Q: The target is an HVO-0163 N-terminal HTH domain-containing protein, possibly just one domain: MAESLLTSRERVLALVTSQPGLHLRELPRRLGLSLRSVRYHLEGLEESDRVTPHRSGRFARWFAAGAFSTEDRTLISALRVRGQRAILSELLREGPMRFASLEKATGLSSATLVQYLHRLSSDALIEAAEDRRYRLRDPSAIDLRLSLYRERFPDLLADAARQIFDEK

The starting binder is a nanobody: QVQLQESGGGLVQAGGSLRLSCAASGTTISINETGWYRQAPGKEREFVATITSGGTIYYADSVKGRFTISRDNAKNTVYLQMNSLKPEDTAVYYCAVINPDDDGEDYWGQGTQVTVSS

Co-folded model of the target and the binder:
Amino acid sequence: MAESLLTSRERVLALVTSQPGLHLRELPRRLGLSLRSVRYHLEGLEESDRVTPHRSGRFARWFAAGAFSTEDRTLISALRVRGQRAILSELLREGPMRFASLEKATGLSSATLVQYLHRLSSDALIEAAEDRRYRLRDPSAIDLRLSLYRERFPDLLADAARQIFDEK
Amino acid sequence: QVQLQESGGGLVQAGGSLRLSCAASGTTISINETGWYRQAPGKEREFVATITSGGTIYYADSVKGRFTISRDNAKNTVYLQMNSLKPEDTAVYYCAVINPDDDGEDYWGQGTQVTVSS
């Protein structure tokens, strides 16, 4: 009986599909491959329309092509960033919050919180509200997506389980 | 202010063992992906091993079965047990706390030299 072996390119695609939104620097660690090898395979997969990059900052995060809306790619990318995930989690749990409340709840420095709030706003995940508060633009849509992601992509929320799913 | 202090490097003969330690302050290793990279002269820094915040462990293919990463959350310390060492393992070994943020900084120690003689 022959062992079932995936090629390195097939392993890259399988990982990007099962763990959407991984950063280029993460993929070599997960696969045990060199960065050069992973970059080579991503280029081939992108050329054949099997993967697509999503840029939410300086570096790309990778997704299986055609599997996700732009809104999903944006949300998944934010959830991969611990500080952004913490902000979204607090706003989902508590509703609209002022800057000082978010700073206290997340433990982020003021400078980092400013940067993340700006990025989340630019991505249309949050918006300004009355009384200098921030809120989720569409809390029910985010809640629905998190329920789906929890089941389908357990790695995505593993670090945030205490923050997002802190219910008995 | 994140500080990472490596220890345990040195000179060892091929086939030997070393245990590296990295004590962290200013960050909590149990909530961050933490691990080890290495850099040989004239080469790029390469991944060796990490533990994710969720406890999942990854190894570079070149060290699987020979190296074991572990952590002690109470001591905020990550370890790398290196067995069956080869001359190819000669490098400066760096402790890293990995930041998944696109624009965020990874934190690095100053490194500890491991030299494996034949």
């Amino acid at each position: 009986m022959a062992e079932s072996l995936l090629t390195s390119r097939e392993r890259v695609l399988a990982l990007v599909t099962s763990q959407p939104g991984l950063h280029l620097r993460e993929l070599p660690r997960r696969l045990g491959l060199s960065l050069r090898s992973v970059r080579y395979h991503l280029e081939g997969l992108e050329e054949s329309d099997r993967v697509t990059p999503h840029r939410s900052g300086r570096f790309a995060r990778w997704f299986a092509a055609g599997a996700f809306s732009t809104e999903d790619r944006t949300l998944i990318s934010a959830l991969r960033v611990r500080g952004q995930r913490a902000i979204l989690s607090e706003l989902l749990r508590e509703g609209p919050m002022r800057f000082a409340s978010l700073e206290k709840a997340t433990g982020l420095s003021s400078a980092t919180l400013v940067q993340y709030l700006h990025r989340l706003s630019s991505d249309a995940l949050i918006e300004a509200a009355e009384d200098r508060r921030y809120r989720l633009r569409d809390p029910s849509a985010i809640d629905l997506r998190l329920s789906l992601y929890r089941e389908r992509f357990p790695d995505l929320l593993a670090d945030a389980a205490r923050q997002i799913f802190d219910e008995k | 202010q994140v500080q990472l202090q490596e220890s345990g490097g040195g000179l060892v003969q091929a086939g030997g063992s070393l245990r590296l330690s990295c004590a962290a302050s200013g960050t909590t290793i149990s909530i961050n992906e933490t691990g080890w990279y290495r850099q040989a002269p004239g080469k790029e820094r390469e991944f060796v091993a990490t533990i994710t915040s969720g406890g999942t462990i990854y190894y570079a293919d070149s060290v699987k079965g020979r190296f074991t990463i572990s952590r002690d959350n109470a001591k905020n310390t990550v370890y790398l047990q290196m067995n069956s060492l080869k001359p190819e393992d000669t490098a400066v070994y760096y402790c890293a706390v990995i930041n998944p943020d696109d624009d965020g900084e990874d934190y690095w120690g100053q490194g500890t030299q491991v030299t494996v003689s034949s």

What is the site like?

A: Largely helical and rich in arginine. The binder's F47, Y58 and I98 rest against target R29, while its E33, D102, D103 and D106 form salt bridges. All structures and binding effects here are computed, not measured. Each candidate makes substitutions in the template, the best binder so far.

Q: Binder E33 pairs with target R29 and R30, Y58 lies against both, and S53 hydrogen-bonds to target D159. What do E33I, S53N and Y58H do?

A: The predicted effect is strongly negative, with no reliable pose. Both arginines probably lose charge pairing and packing.

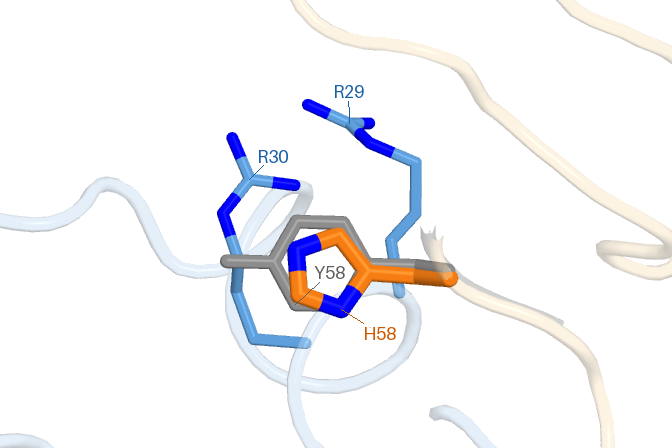
Y58H is overlaid on the earlier pose by R29 and R30, with the old side chain gray, the new orange and target residues blue. In every panel, a dashed line is a polar contact in that particular model; the text counts only contacts that most of the models share.

Q: And S53H with P100D? The serine bonds to target D159; the proline grazes target R61, R80, V81 and R82.

A: The predicted effect is positive, making this the template. H53 only brushes D159, but D100 in CDR3 forms a salt bridge with target R29, plausibly outweighing repulsion from target E26.

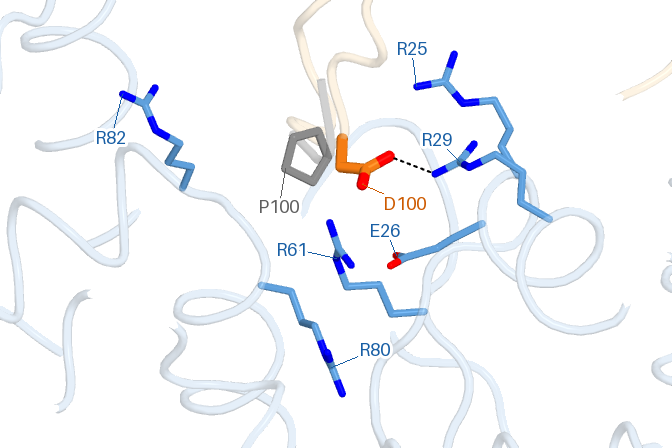
P100D appears with target E26, R29 and R82.

Q: What about Y58Q and D100K, where both old residues contact target R29?

A: A strongly negative effect is predicted, and placement is uncertain. Lysine may repel the arginine that aspartate attracted.

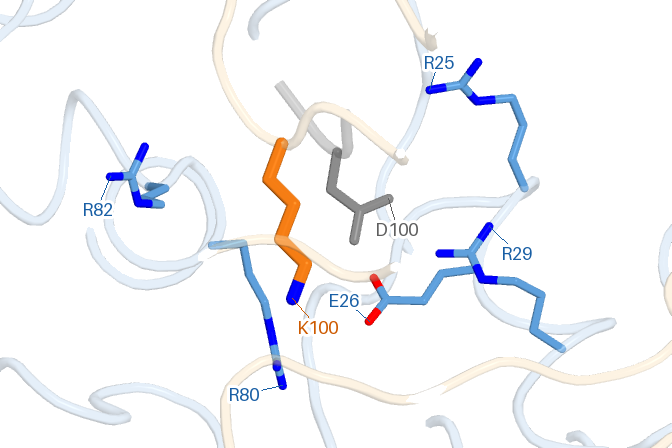
D100K is overlaid on the earlier pose near target E26 and R29.

Q: D100Y and D101I? These aspartates contact target R29 and target V81, R82 and Y116, respectively.

A: The prediction is sharply negative, without a dependable pose. Removing two acids probably weakens attraction to this basic surface.

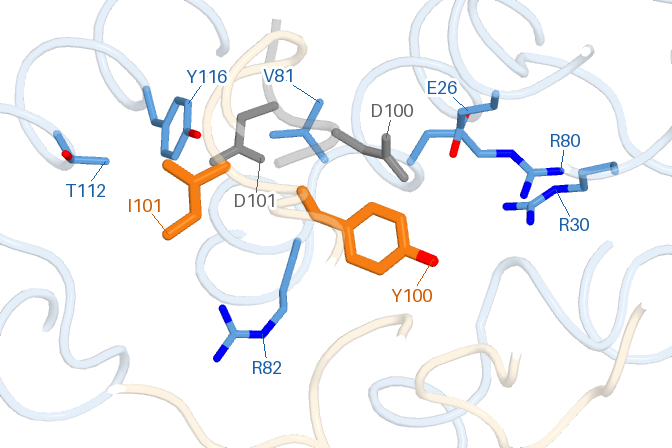
D100Y and D101I appear with target V81, R82 and Y116.

Q: T52S and D100W? The threonine skims target R30, and the aspartate pairs with target R29.

A: Their predicted effect is strongly negative. No clear pose emerges; tryptophan cannot keep the salt bridge and may crowd the site.

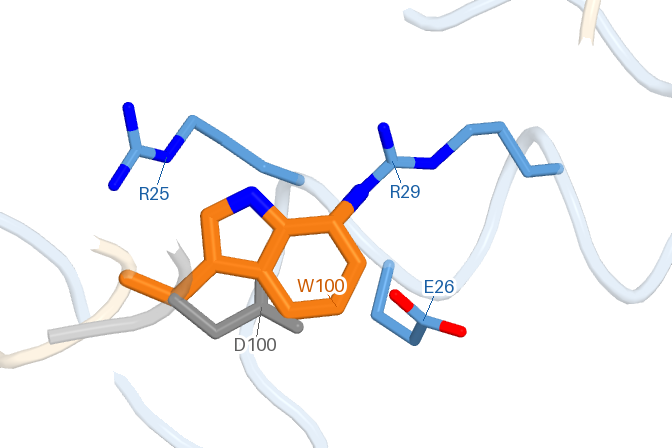
D100W is shown with target R25, E26 and R29.

Q: How do Y58R and D100S fare, replacing two partners of target R29?

A: The prediction is heavily negative, with docking unresolved. Adding positive charge while removing an acid likely suits the arginines poorly.

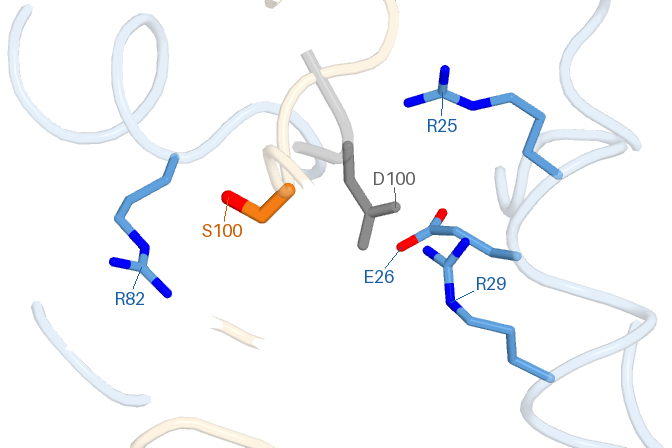
D100S is drawn with target R25, R29 and R82.

Q: Y58F and D103R? The tyrosine touches target R29 and R30, the aspartate target Q115 and R119.

A: The predicted effect is negative. F58 retains only R30, and binder D100 loses its salt bridge. R103 sits against R119, suggesting repulsion.

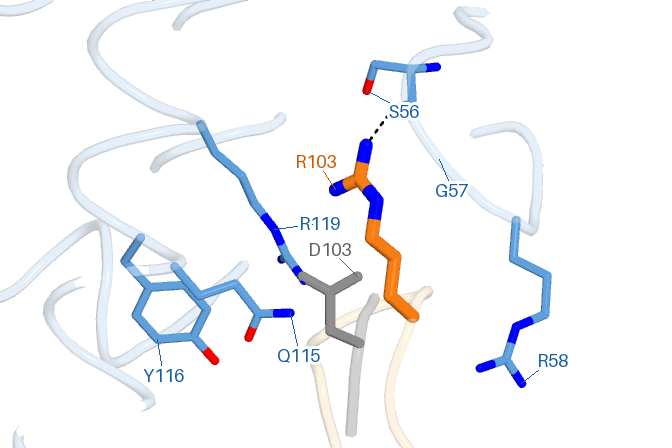
D103R appears with target Q115 and R119.

Q: What of Y58N and I98T? The ring leans on target R29 and R30; the isoleucine now just grazes R29.

A: They are strongly negative in the prediction, leaving no trustworthy pose. Small polar groups may offer those arginines too little packing surface.

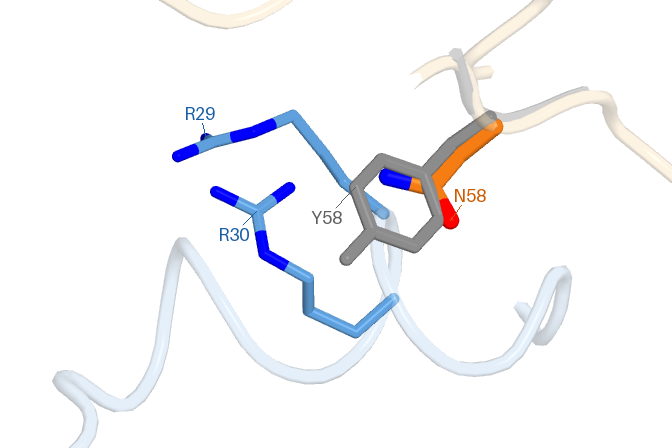
Y58N is overlaid on the earlier pose beside target R29 and R30.

Q: Consider I31T, N99H and D102Q. I31 brushes target R82, N99 has a backbone hydrogen bond with target R25, and D102 contacts target G57 and R61.

A: The predicted effect is roughly neutral, so the template stays. T31 and Q102 gain backbone bonds with R82 and R25, respectively, while H99 loses its bond. Binder D100 switches from target R29 to R82. Gains and losses may cancel.

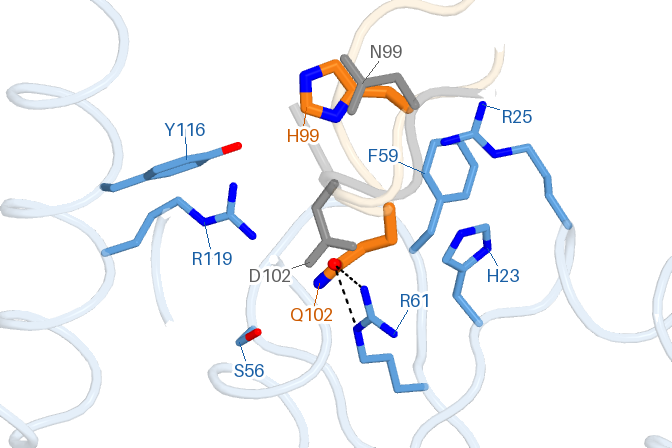
D102Q and N99H appear with target H23, R25 and R61.

Q: D102Y and D106N replace salt-bridge partners of target R61 and R25. What happens?

A: Little change is predicted, and neither is kept. The pose shifts: Y102 meets target H23, E26 and R29, perhaps compensating for N106 having no stable contact.

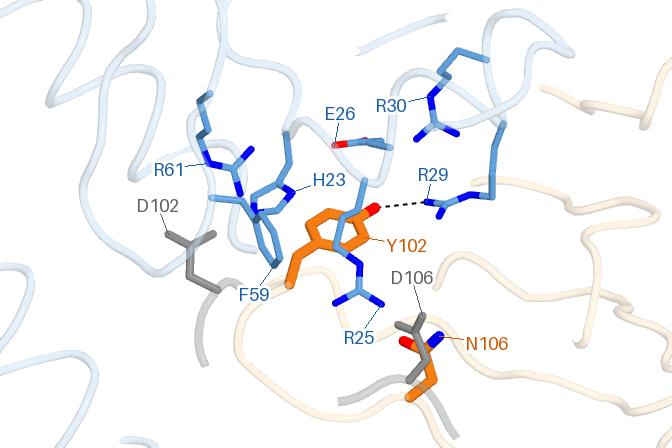
D102Y and D106N are shown with target H23, R25 and R29.

Q: T50N, T52N and Y58A? The threonines lightly touch target R29 and R30, where the tyrosine packs.

A: The computed effect is strongly negative, with no settled pose. Losing the ring is a plausible cause, though it is not isolated.

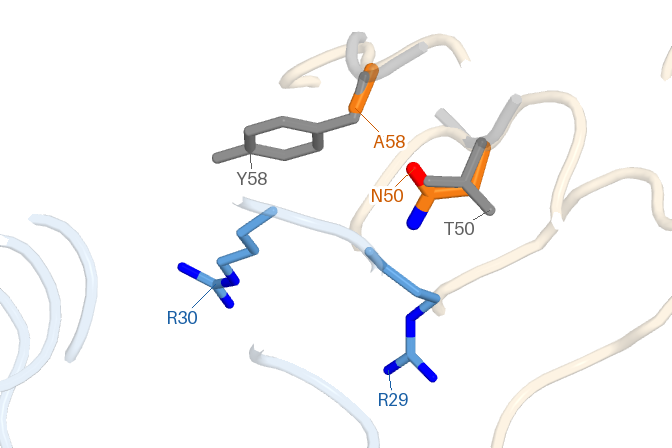
Y58A and T50N appear with target R29 and R30.

Q: And D103L with D106F, whose aspartates pair with target R119 and R25?

A: A large negative effect is predicted, and the binder cannot be placed reliably. Hydrophobic side chains presumably cannot replace those two salt bridges.

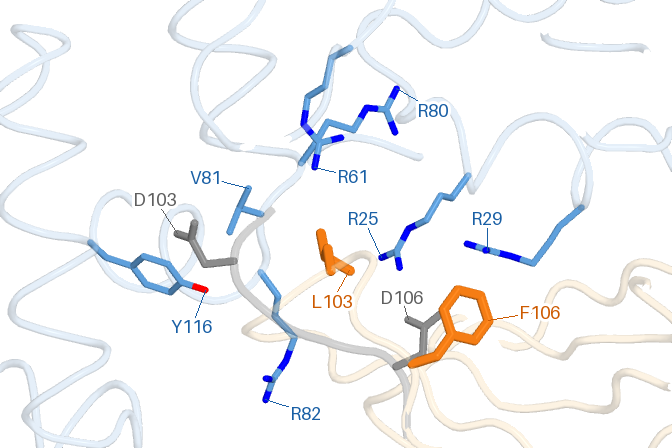
D103L and D106F are overlaid on the earlier pose with target R25, R61 and Y116.

Q: I31K, Y58E and D103G? On the target, the isoleucine skims R82, the tyrosine meets R29 and R30, and the aspartate holds Q115 and R119.

A: Together their predicted effect is strongly negative. The pose is uncertain, but losing both a ring and a salt bridge could explain it.

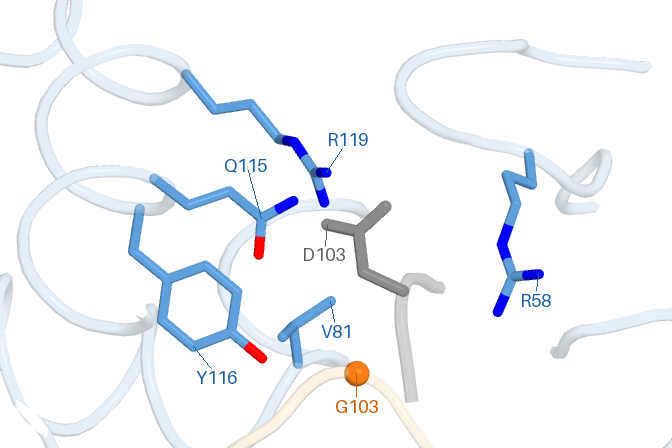
D103G is overlaid on the earlier pose near target Q115 and R119.

Q: What about I31L, at that light contact with target R82, plus Y58E, against target R29 and R30?

A: Again the prediction is strongly negative, without a credible pose. Since I31L is conservative, this suggests an acid cannot replace the ring's packing, even beside arginines.

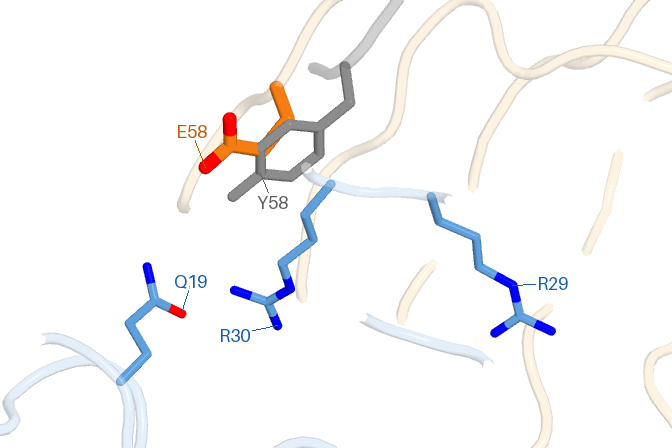
Y58E is drawn with target Q19, R29 and R30.

Q: I31T, D100E and D102Q? On the target, the old residues respectively graze R82, pair with R29, and contact G57 and R61.

A: The predicted effect is positive, and all three enter the template. T31 makes a backbone bond with R82. E100 forms a salt bridge with R82, packs against target V81 and Y116, and hydrogen-bonds to Y116 and target G83's backbone. Q102 bonds with target H23, R25 and E26. Glutamate's extra reach probably helps, since the other two substitutions were neutral earlier, albeit alongside N99H.

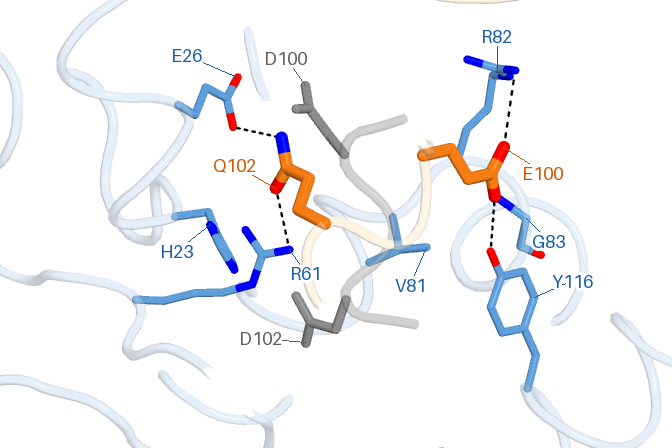
D102Q and D100E appear with target H23, E26, R82 and Y116.

Q: N99H and G104L? N99 now lacks a stable contact, and G104 has a backbone bond with target R25.

A: A positive effect is predicted, so both are kept. L104 preserves that bond, H99 grazes target Y116, and binder D101 trades a hydrogen bond with target Q115 for a salt bridge with target R119. The new side chains' contacts explain little; the loop may settle differently.

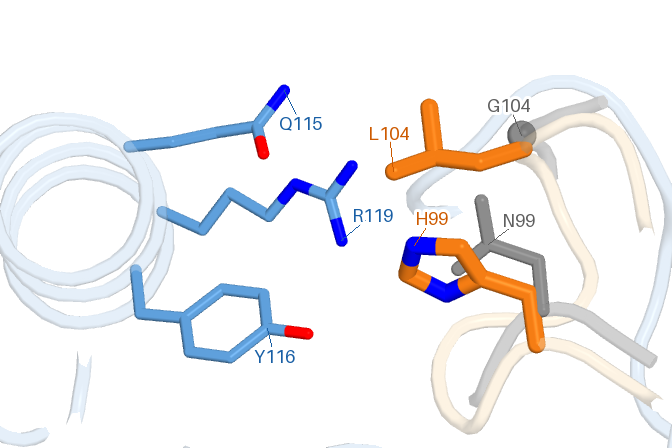
G104L and N99H appear with target Q115, Y116 and R119.

Q: Which candidate is best overall?

A: That one, carrying I31T, S53H, N99H, P100E, D102Q and G104L. Its interface is confidently modelled, and the predicted effect relative to the start is strongly positive: QVQLQESGGGLVQAGGSLRLSCAASGTTISTNETGWYRQAPGKEREFVATITHGGTIYYADSVKGRFTISRDNAKNTVYLQMNSLKPEDTAVYYCAVIHEDQDLEDYWGQGTQVTVSS

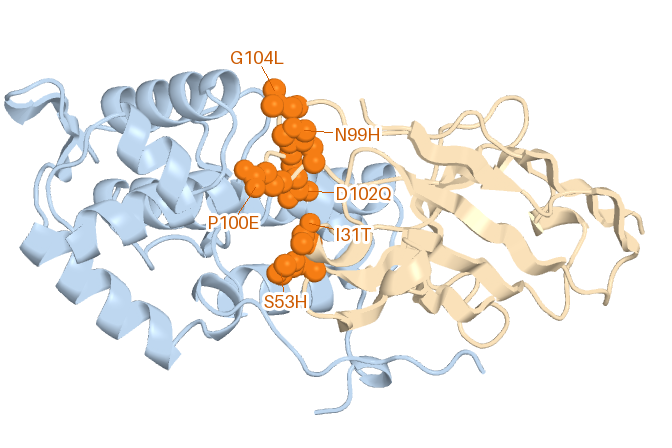
The final complex shows the target pale blue, the binder pale orange and substituted side chains as orange spheres.

Q: What does this target want from a binder?

A: The predictions favor acids and packing surfaces facing its arginines. Binder E33, Y37, F47, Y58 and I98 surround target R29. In CDR3, they favor glutamate at 100 reaching target R82, aspartate at 101 pairing with target R119, and hydrogen bonding from Q102 and D103 around target H23. Binder T31 and L104 add backbone bonds.

They disfavor replacing binder Y58, putting positive or bulky groups at 100 or 103, and swapping pairs of CDR3 acids for hydrophobic residues. Because substitutions always come in groups, each position's contribution remains an inference.